# Side-chain changes at the interface of a minibinder and a Maf-like protein

The starting design was a 68-residue minibinder modelled against a Maf-like protein from flowering plants (Mesangiospermae), whose sequence here may cover only one domain. Its second strand lay alongside a target strand, paired through backbone hydrogen bonds, and the following loop reached across the neighbouring surface. All structures and binding outcomes here were computed, not measured.

Target sequence: MRNNGMMKEIVDSQETTLLITADQVVIHDGVIREKPTTPEEARKFIQGYSQSHAATIGSVLVTNVKTGTRREGWDKSEVYFHKIPNEVVESLIEEGNVFYVAGGLLVEHPLTSPLVEAIVSHILTCSRSRSVQLIA

Starting design: MKYPYVFEVTLPNGIRIIVLANDLNIEYKLKFGFDDDDDDYEYEIVITIRRSKDGLEVEVKSEKKKKQ

This is the structural model for those sequences.
């Protein structure tokens, strides 16, 4: 399989290509929740959202591959939950998809979606370029 | 894998847009501009990314605007 073809094709083509990288982090209780690595960690995260909320902070970096020009933006969303029954928590863990998402947070999952009380979103754009620099 | 979700769209003007994402919980509306060497024009690109039951929907619009 030629899995390296996309990056090589971009460089070789000399076409204008915009590379957009989108990163999300989940924050609960002021702590960044990365992808859980054990069932016990996933359980702790998901139980913590019950009758509470988690914030997602997403950042987007747009790079013009030809010129190196960069633009960035970010947004914040807060997801509020009803009580999350323990059997739902265990079912999500057994399924295993929670280990591939920040905070084990699967908002659109059929088991999770009915438990979402509200989503409050802010969409922010940043039109200014920033110099990426290193500092010693 | 840092970015398991990859989407590619080619605009009618030939610009390729590649999106690398680490999560499917994405709903953005992004506006940004690029200055180019043409003093009379700049680009405005509006990218709308929405979650749907079939995955992510990505809509990209670009406009070349005359500077004021």
């Amino acid at each position: 399989m030629r899995n390296n073809g996309m990056m090589k094709e971009i460089v070789d083509s000399q076409e204008t290509t915009l590379l957009i990288t989108a990163d999300q982090v989940v924050i609960h209780d002021g702590v960044i929740r990365e992808k859980p690595t054990t069932p016990e960690e996933a359980r702790k995260f998901i139980q913590g959202y019950s009758q509470s909320h988690a914030a997602t902070i997403g950042s987007v970096l747009v790079t013009n591959v030809k010129t190196g020009t960069r633009r960035e933006g970010w947004d914040k969303s807060e997801v509020y939950f009803h009580k999350i029954p323990n059997e739902v928590v265990e079912s999500l863990i057994e399924e295993g998809n929670v280990f591939y998402v920040a905070g084990g947070l699967l908002v659109e999952h059929p088991l999770t979606s009915p438990l979402v009380e509200a989503i409050v979103s802010h969409i922010l754009t940043c039109s200014r370029s920033r110099s990426v620099q290193l500092i010693a | 894998m840092k970015y398991p979700y990859v989407f590619e769209v080619t605009l009618p003007n030939g610009i390729r847009i590649i999106v690398l994402a680490n999560d499917l919980n994405i709903e953005y509306k992004l506006k940004f501009g690029f200055d180019d060497d043409d003093d009379d024009y700049e680009y405005e690109i509006v990218i709308t990314i929405r979650r749907s039951k079939d995955g992510l929907e990505v809509e990209v619009k670009s406009e070349k605007k005359k500077k004021q």

Binder R16, I18, L20 and N22 paired with target T16, L18, I20 and A22, while binder K2 and Y3 met target D23. Each round altered the parent, meaning the best design up to that point. All changes refer to binder residues.

## The paired strand and its surroundings

Round 1 tested I15K+R51L. I15 had packed on target T16 and L18, while R51 only grazed target E108. The predicted outcome was no real change in binding, and the parent was kept. In a shifted pose, K15 lay against target T17 and L51 against target N97 and Y100, so lost and gained packing may have cancelled.

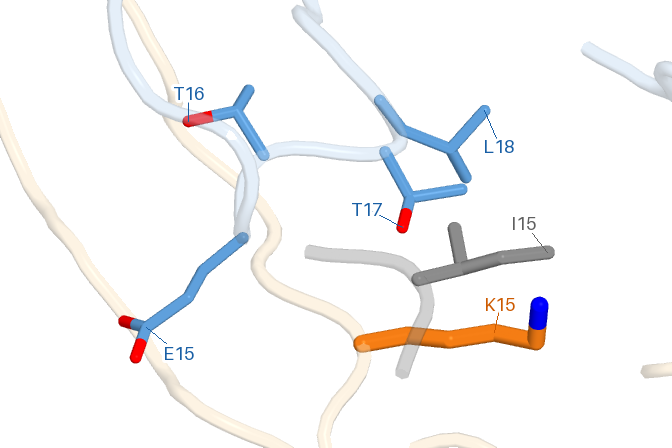
I15K beside target T16, T17 and L18, with the old side chain in gray, the new one in orange and target residues in blue. In every panel, a dashed line is a polar contact in that particular model; a bond that most other predictions lack is treated as absent in the text.

Round 2 made D23N in the loop, where the aspartate had rested on target V101. The modelled complex bound more tightly, and the variant became the parent. The pose shifted, and N23 kept the V101 contact while packing on target Y100 and hydrogen-bonding to its backbone. An amide can donate hydrogen bonds where a carboxylate cannot, and removing a negative charge near target D23 may also have helped.

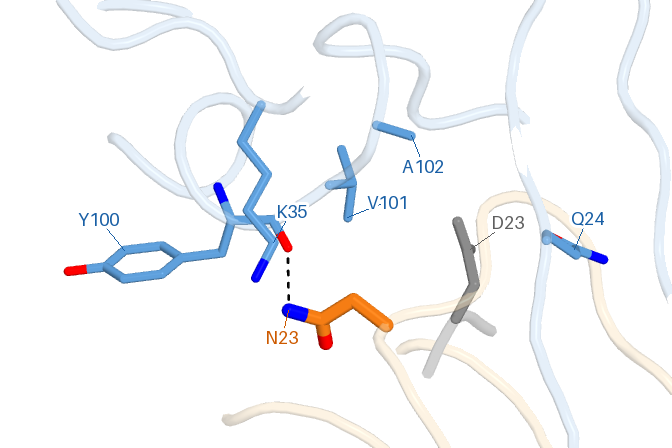
D23N with target Q24, K35, Y100, V101 and A102.

Round 3 combined V19I+F34V. V19 had packed on target I20, and F34 on target T16. The predicted effect was stronger binding, so both changes were carried forward. I19 still met target I20, and V34 lightly touched target L18. Both side chains are β-branched and suit strands, but the contacts did little to explain the gain.

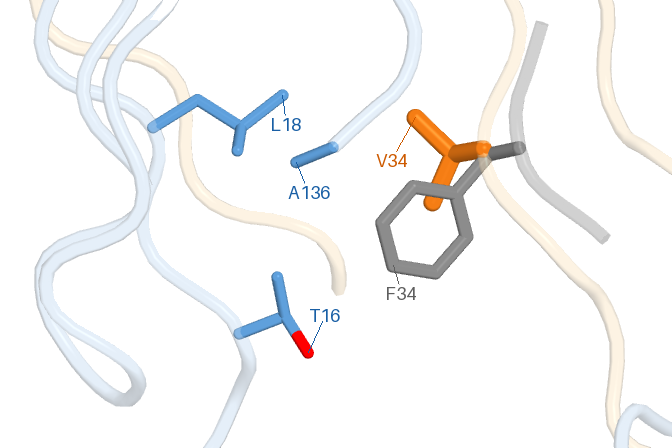
F34V with target T16, L18 and A136.

## The surface around target L18 and I20

Round 4 introduced F32M+G33E in the third strand. F32 had covered target L18 and I20, whereas G33 had no persistent contact. Predicted binding deteriorated, and the pair was discarded. M32 reached only L18, E33 found no partner, and the binder shifted. Methionine may have covered this hydrophobic patch less well than a flat ring, though G33E could have contributed.

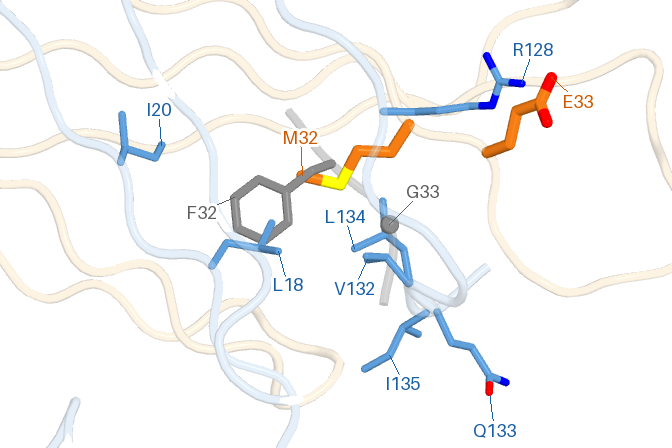
F32M+G33E with target L18, I20, V132 and L134.

Round 5 tried F32H+D38Y, replacing the same ring on target L18 and I20 along with a loop aspartate that had no steady partner. Computed binding was weaker, and the parent stood. H32 left the patch and merely brushed target L134, Y38 made no lasting contact, and the pose moved. A smaller, polar ring was probably a poor match for these aliphatic residues.

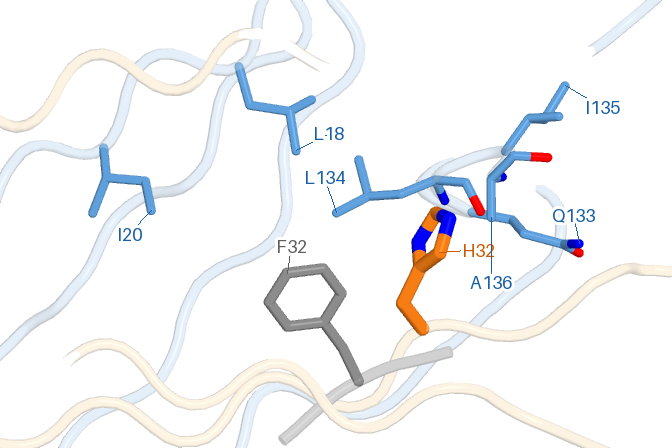
F32H with target L18, I20 and L134.

Round 6 made I17M in the paired strand, where isoleucine had lightly touched target L18 and I20. The outcome was a predicted loss of binding, so I17 stayed. M17 did pack on target I20, but, as in the preceding two rounds, the pose shifted and binder N23 lost its hydrogen bond to target Y100. The flexible side chain may have supported the strand less well.

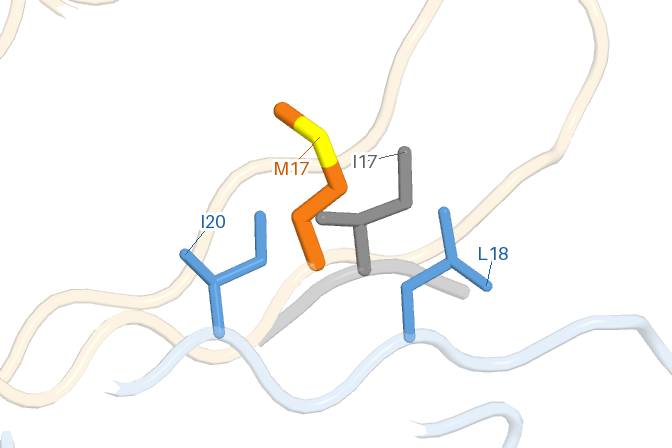
I17M with target L18 and I20.

Round 7 joined K29T+G33P+D35E. K29 had grazed target S129, S131 and Q133, and the other two lacked steady contacts. The complex was predicted to bind more tightly, and this variant became the parent. T29 brushed target I135, P33 packed on target R71, and E35 remained free. Binder N23 exchanged its bond to target Y100 for bonds to target D23 and Q24. The proline packing or the reorganized loop could account for the gain, but no change was tested alone.

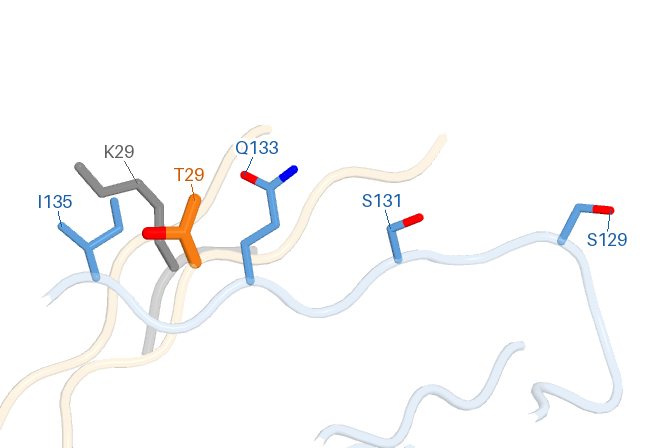
K29T with target S129, S131, Q133 and I135.

## The loop near target Q24 and the flanking contacts

Round 8 tested N25E+K31Q+P33Q. N25 had packed on target V26 and hydrogen-bonded to target Q24 and to the backbone of target A102, L105 and V107. K31 had been free, and P33 had rested on target R71. The computed effect was weaker binding, and the changes were dropped. E25 kept the bonds to Q24 and A102 but lost those to L105 and V107. Q31 only skimmed target Q133 and I135, and Q33 lost R71. Either set of losses could have mattered.

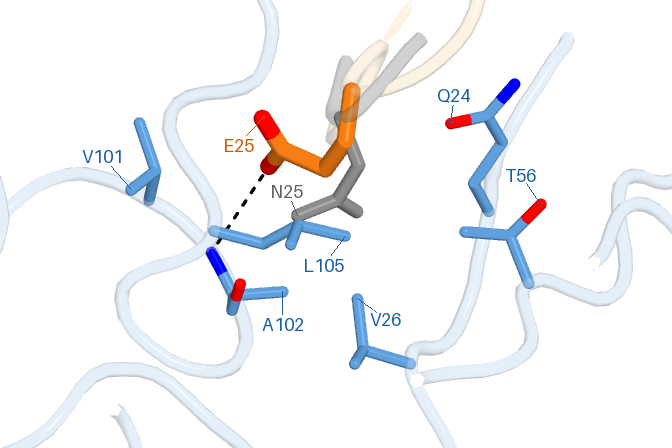
N25E with target Q24, V26, A102 and L105.

Round 9 made L24Y+N25I, replacing a leucine that grazed target Q24 and V101 together with the hydrogen-bonding asparagine. Predicted binding deteriorated sharply, leaving the parent in place. Y24 packed on target Q24 and I25 on target L105, but the hydrogen bonds at position 25 vanished. Hydrophobic packing seemed a poor substitute for them, although the tyrosine may have shared responsibility.

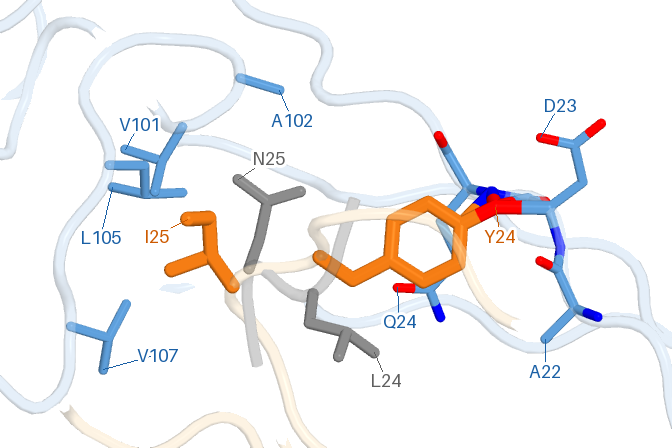
L24Y+N25I with target Q24, V101, A102, L105 and V107.

Round 10 made Y3M near the binder's N terminus, where tyrosine had packed on target T21. Modelled binding was weaker, and Y3 was retained. M3 held no steady contact, and binder N22 lost its hydrogen bond to target D23. The ring probably helped to steady this edge of the interface.

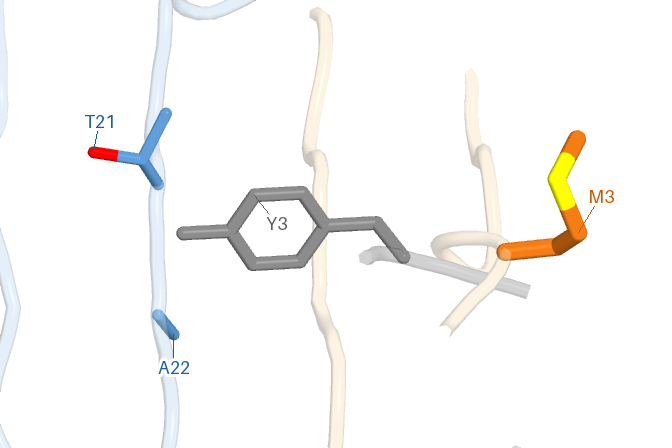
Y3M with target T21 and A22.

Round 11 tested E27L, removing a glutamate that sat close to the like charge of target E108. The outcome was a large predicted loss of binding, and the change was rejected. L27 scarcely touched E108, and binder V34 lost its packing on target L18. Relieving the apparent repulsion might have been expected to help, and the contacts did not explain the size of the loss.

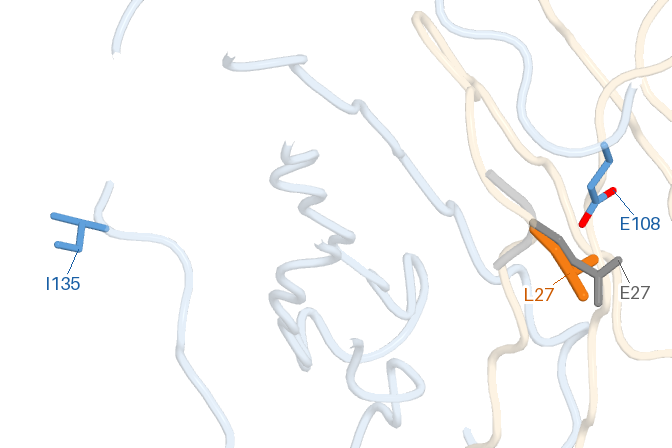
E27L with target E108 and I135.

Round 12 combined F32Y+I45H+K53R. F32 had packed on target L18, I20 and V62, I45 had no steady contact, and K53 had grazed target E95 and N97. The modelled complex bound far less tightly, so the parent remained. Y32 kept L18 and V62 but traded I20 for target R71. H45 brushed target L18, and R53 had no partner. Every replacement of F32 had lost I20, suggesting that this contact mattered, although each came with other changes.

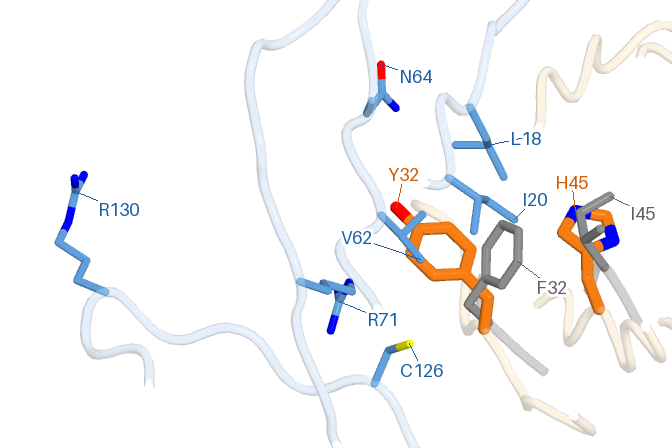
F32Y+I45H with target L18, I20, V62 and R71.

Round 13 made N22D. The asparagine had paired with the backbone of target A22 and hydrogen-bonded to target D23 and K35. The predicted effect was weaker binding, and N22 was kept. D22 formed a salt bridge with K35 but faced the like charge of D23, and both its pairing with A22 and bonds from binder N23 to target D23 and Q24 were lost. Repulsion and a disturbed loop apparently outweighed the salt bridge.

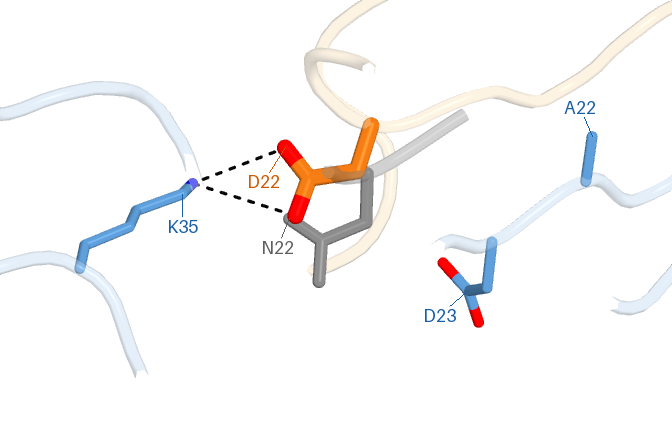
N22D with target A22, D23 and K35.

Round 14 introduced I19L+K31L+K53E. I19 had packed on target I20, K31 had been free, and K53 had lightly touched target E95 and N97. Computed binding deteriorated greatly, and the set was discarded. L19 still met I20, while L31 and E53 had no steady partners. The pose shifted, and binder N22 and N23 lost hydrogen bonds to target D23, but the contacts did not show which change was responsible.

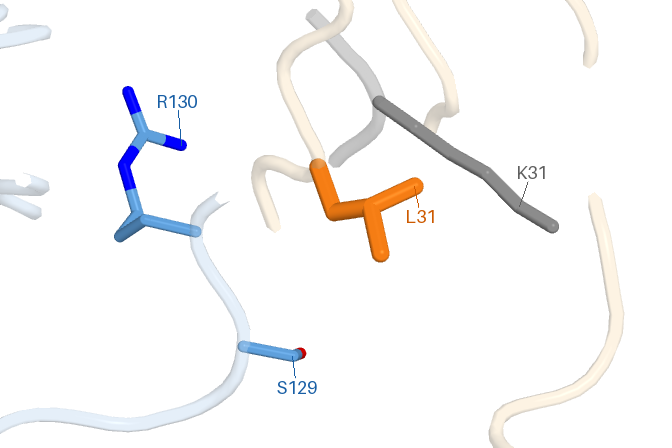
K31L with target S129 and R130.

Round 15 tried I19V+N25R, shortening the side chain on target I20 and replacing the asparagine bonded to target A102, L105 and V107. Predicted binding was much weaker, and the parent stood. V19 kept I20, while R25, in a shifted pose, packed on target Q24 and formed a salt bridge with target D75. As with glutamate and isoleucine, the asparagine's network was not reproduced, a plausible cause, although I19V also reversed one of the changes kept in round 3.

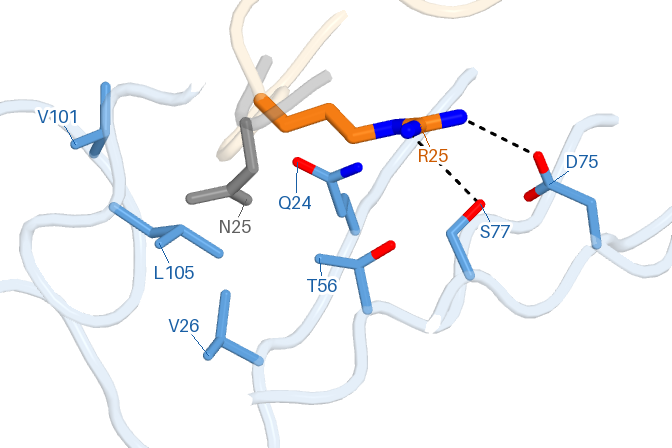
N25R with target Q24, D75, V101 and L105.

## The third strand and its neighbours

Round 16 combined A21L+L24Q+Y28A. A21 had grazed target A22, and L24 target Q24 and V101. Y28 had packed on target A22, Q24 and G58 and hydrogen-bonded to the backbone of target D23 and S59. The predicted outcome was a loss of binding, and none was kept. L21 added nothing, binder Q24 made a backbone bond with target Y100, and A28 lost contact altogether. Giving up the tyrosine's contacts without replacement may have been the cost.

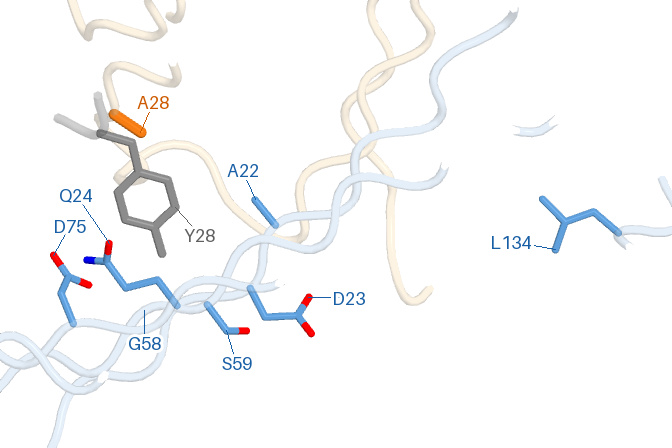
Y28A with target A22, D23, Q24, G58 and S59.

Round 17 made Y28K alone, replacing the same tyrosine lodged against target A22, Q24 and G58. The complex was predicted to bind more tightly, and the variant became the parent. K28 formed a salt bridge with target D75, while binder T29 and K31 gained backbone pairing with target I135 and Q133. Unlike alanine, lysine supplied a new interaction, and removing the ring may have let the third strand settle against the target.

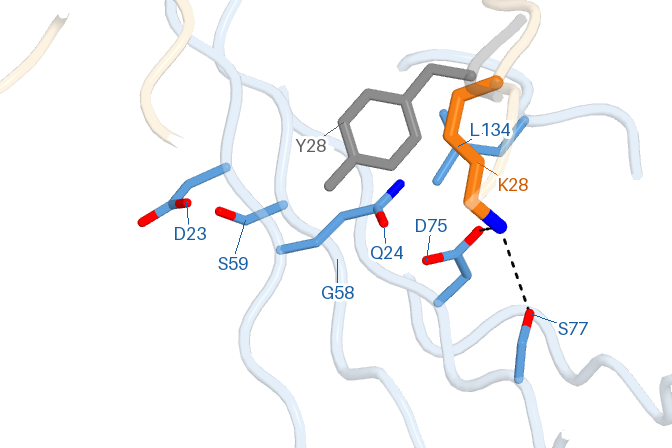
Y28K with target Q24, G58, D75 and L134.

Round 18 tested T29M, at a threonine that both paired with and packed on target I135. The modelled effect was much weaker binding, so T29 stayed. M29 preserved both interactions, although binder N23 lost a bond to target D23 and binder N25 left target T56. The local contacts did not explain so large a loss; threonine's preference for strands was one possibility.

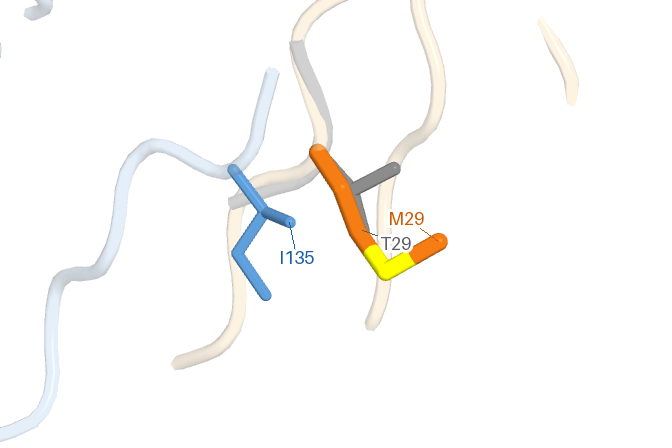
T29M with target I135.

Round 19 joined I18T+I26V+K31N. I18 had paired with target L18 and I20 and packed on target L19. I26 had packed on target V107, and K31 on target Q133 and I135. Modelled binding deteriorated, and the parent was retained. The backbone bonds survived and T18 still met L19, but V26 moved to target S77 and N31 lost its packing. The smaller side chains probably buried less nonpolar surface.

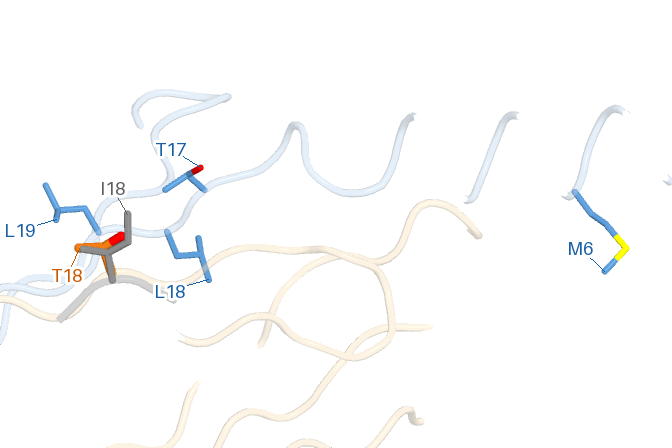
I18T with target T17, L18 and L19.

## What the target wants from a binder

The best design came from round 17 and carried V19I, D23N, Y28K, K29T, G33P, F34V and D35E. It was predicted to bind far better than the starting design, with a confidently modelled interface.

Final design: MKYPYVFEVTLPNGIRIIILANNLNIEKTLKFPVEDDDDDYEYEIVITIRRSKDGLEVEVKSEKKKKQ

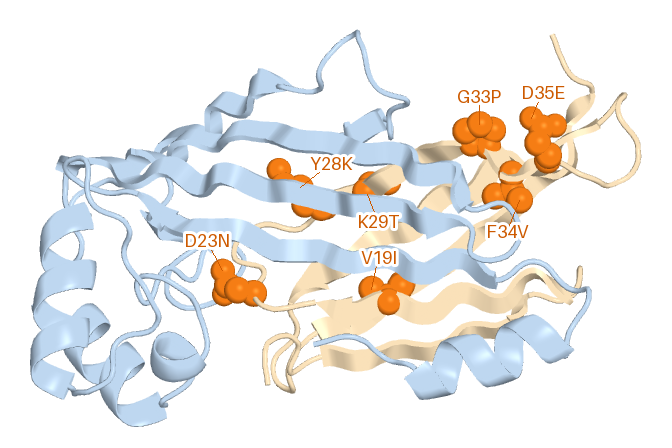
The final complex, with the target in pale blue, the binder in pale orange and side chains differing from the start as orange spheres.

The predictions favored backbone pairing along two target segments: binder residues 16 to 22 against target T16 to A22, and binder 29 and 31 against target I135 and Q133. They favored isoleucine at binder 17, threonine at 29 and tyrosine at 3, the last against target T21. Less certainly, since these were varied only in combinations, they favored isoleucine at 18 and 19, proline at 33 against target R71, and phenylalanine at 32 over target L18, I20 and V62.

In the loop, they favored neutral amides, with asparagine at binder 22, 23 and 25 bonding to target D23, Q24, A102 and L105. Lysine at 28 suited target D75, and glutamate at 27 was preferred to leucine despite nearby target E108. The predictions argued against acidic residues at binder 22 or 23, methionine at 3, 17 or 29, and salt bridges gained at the expense of the loop's hydrogen bonds.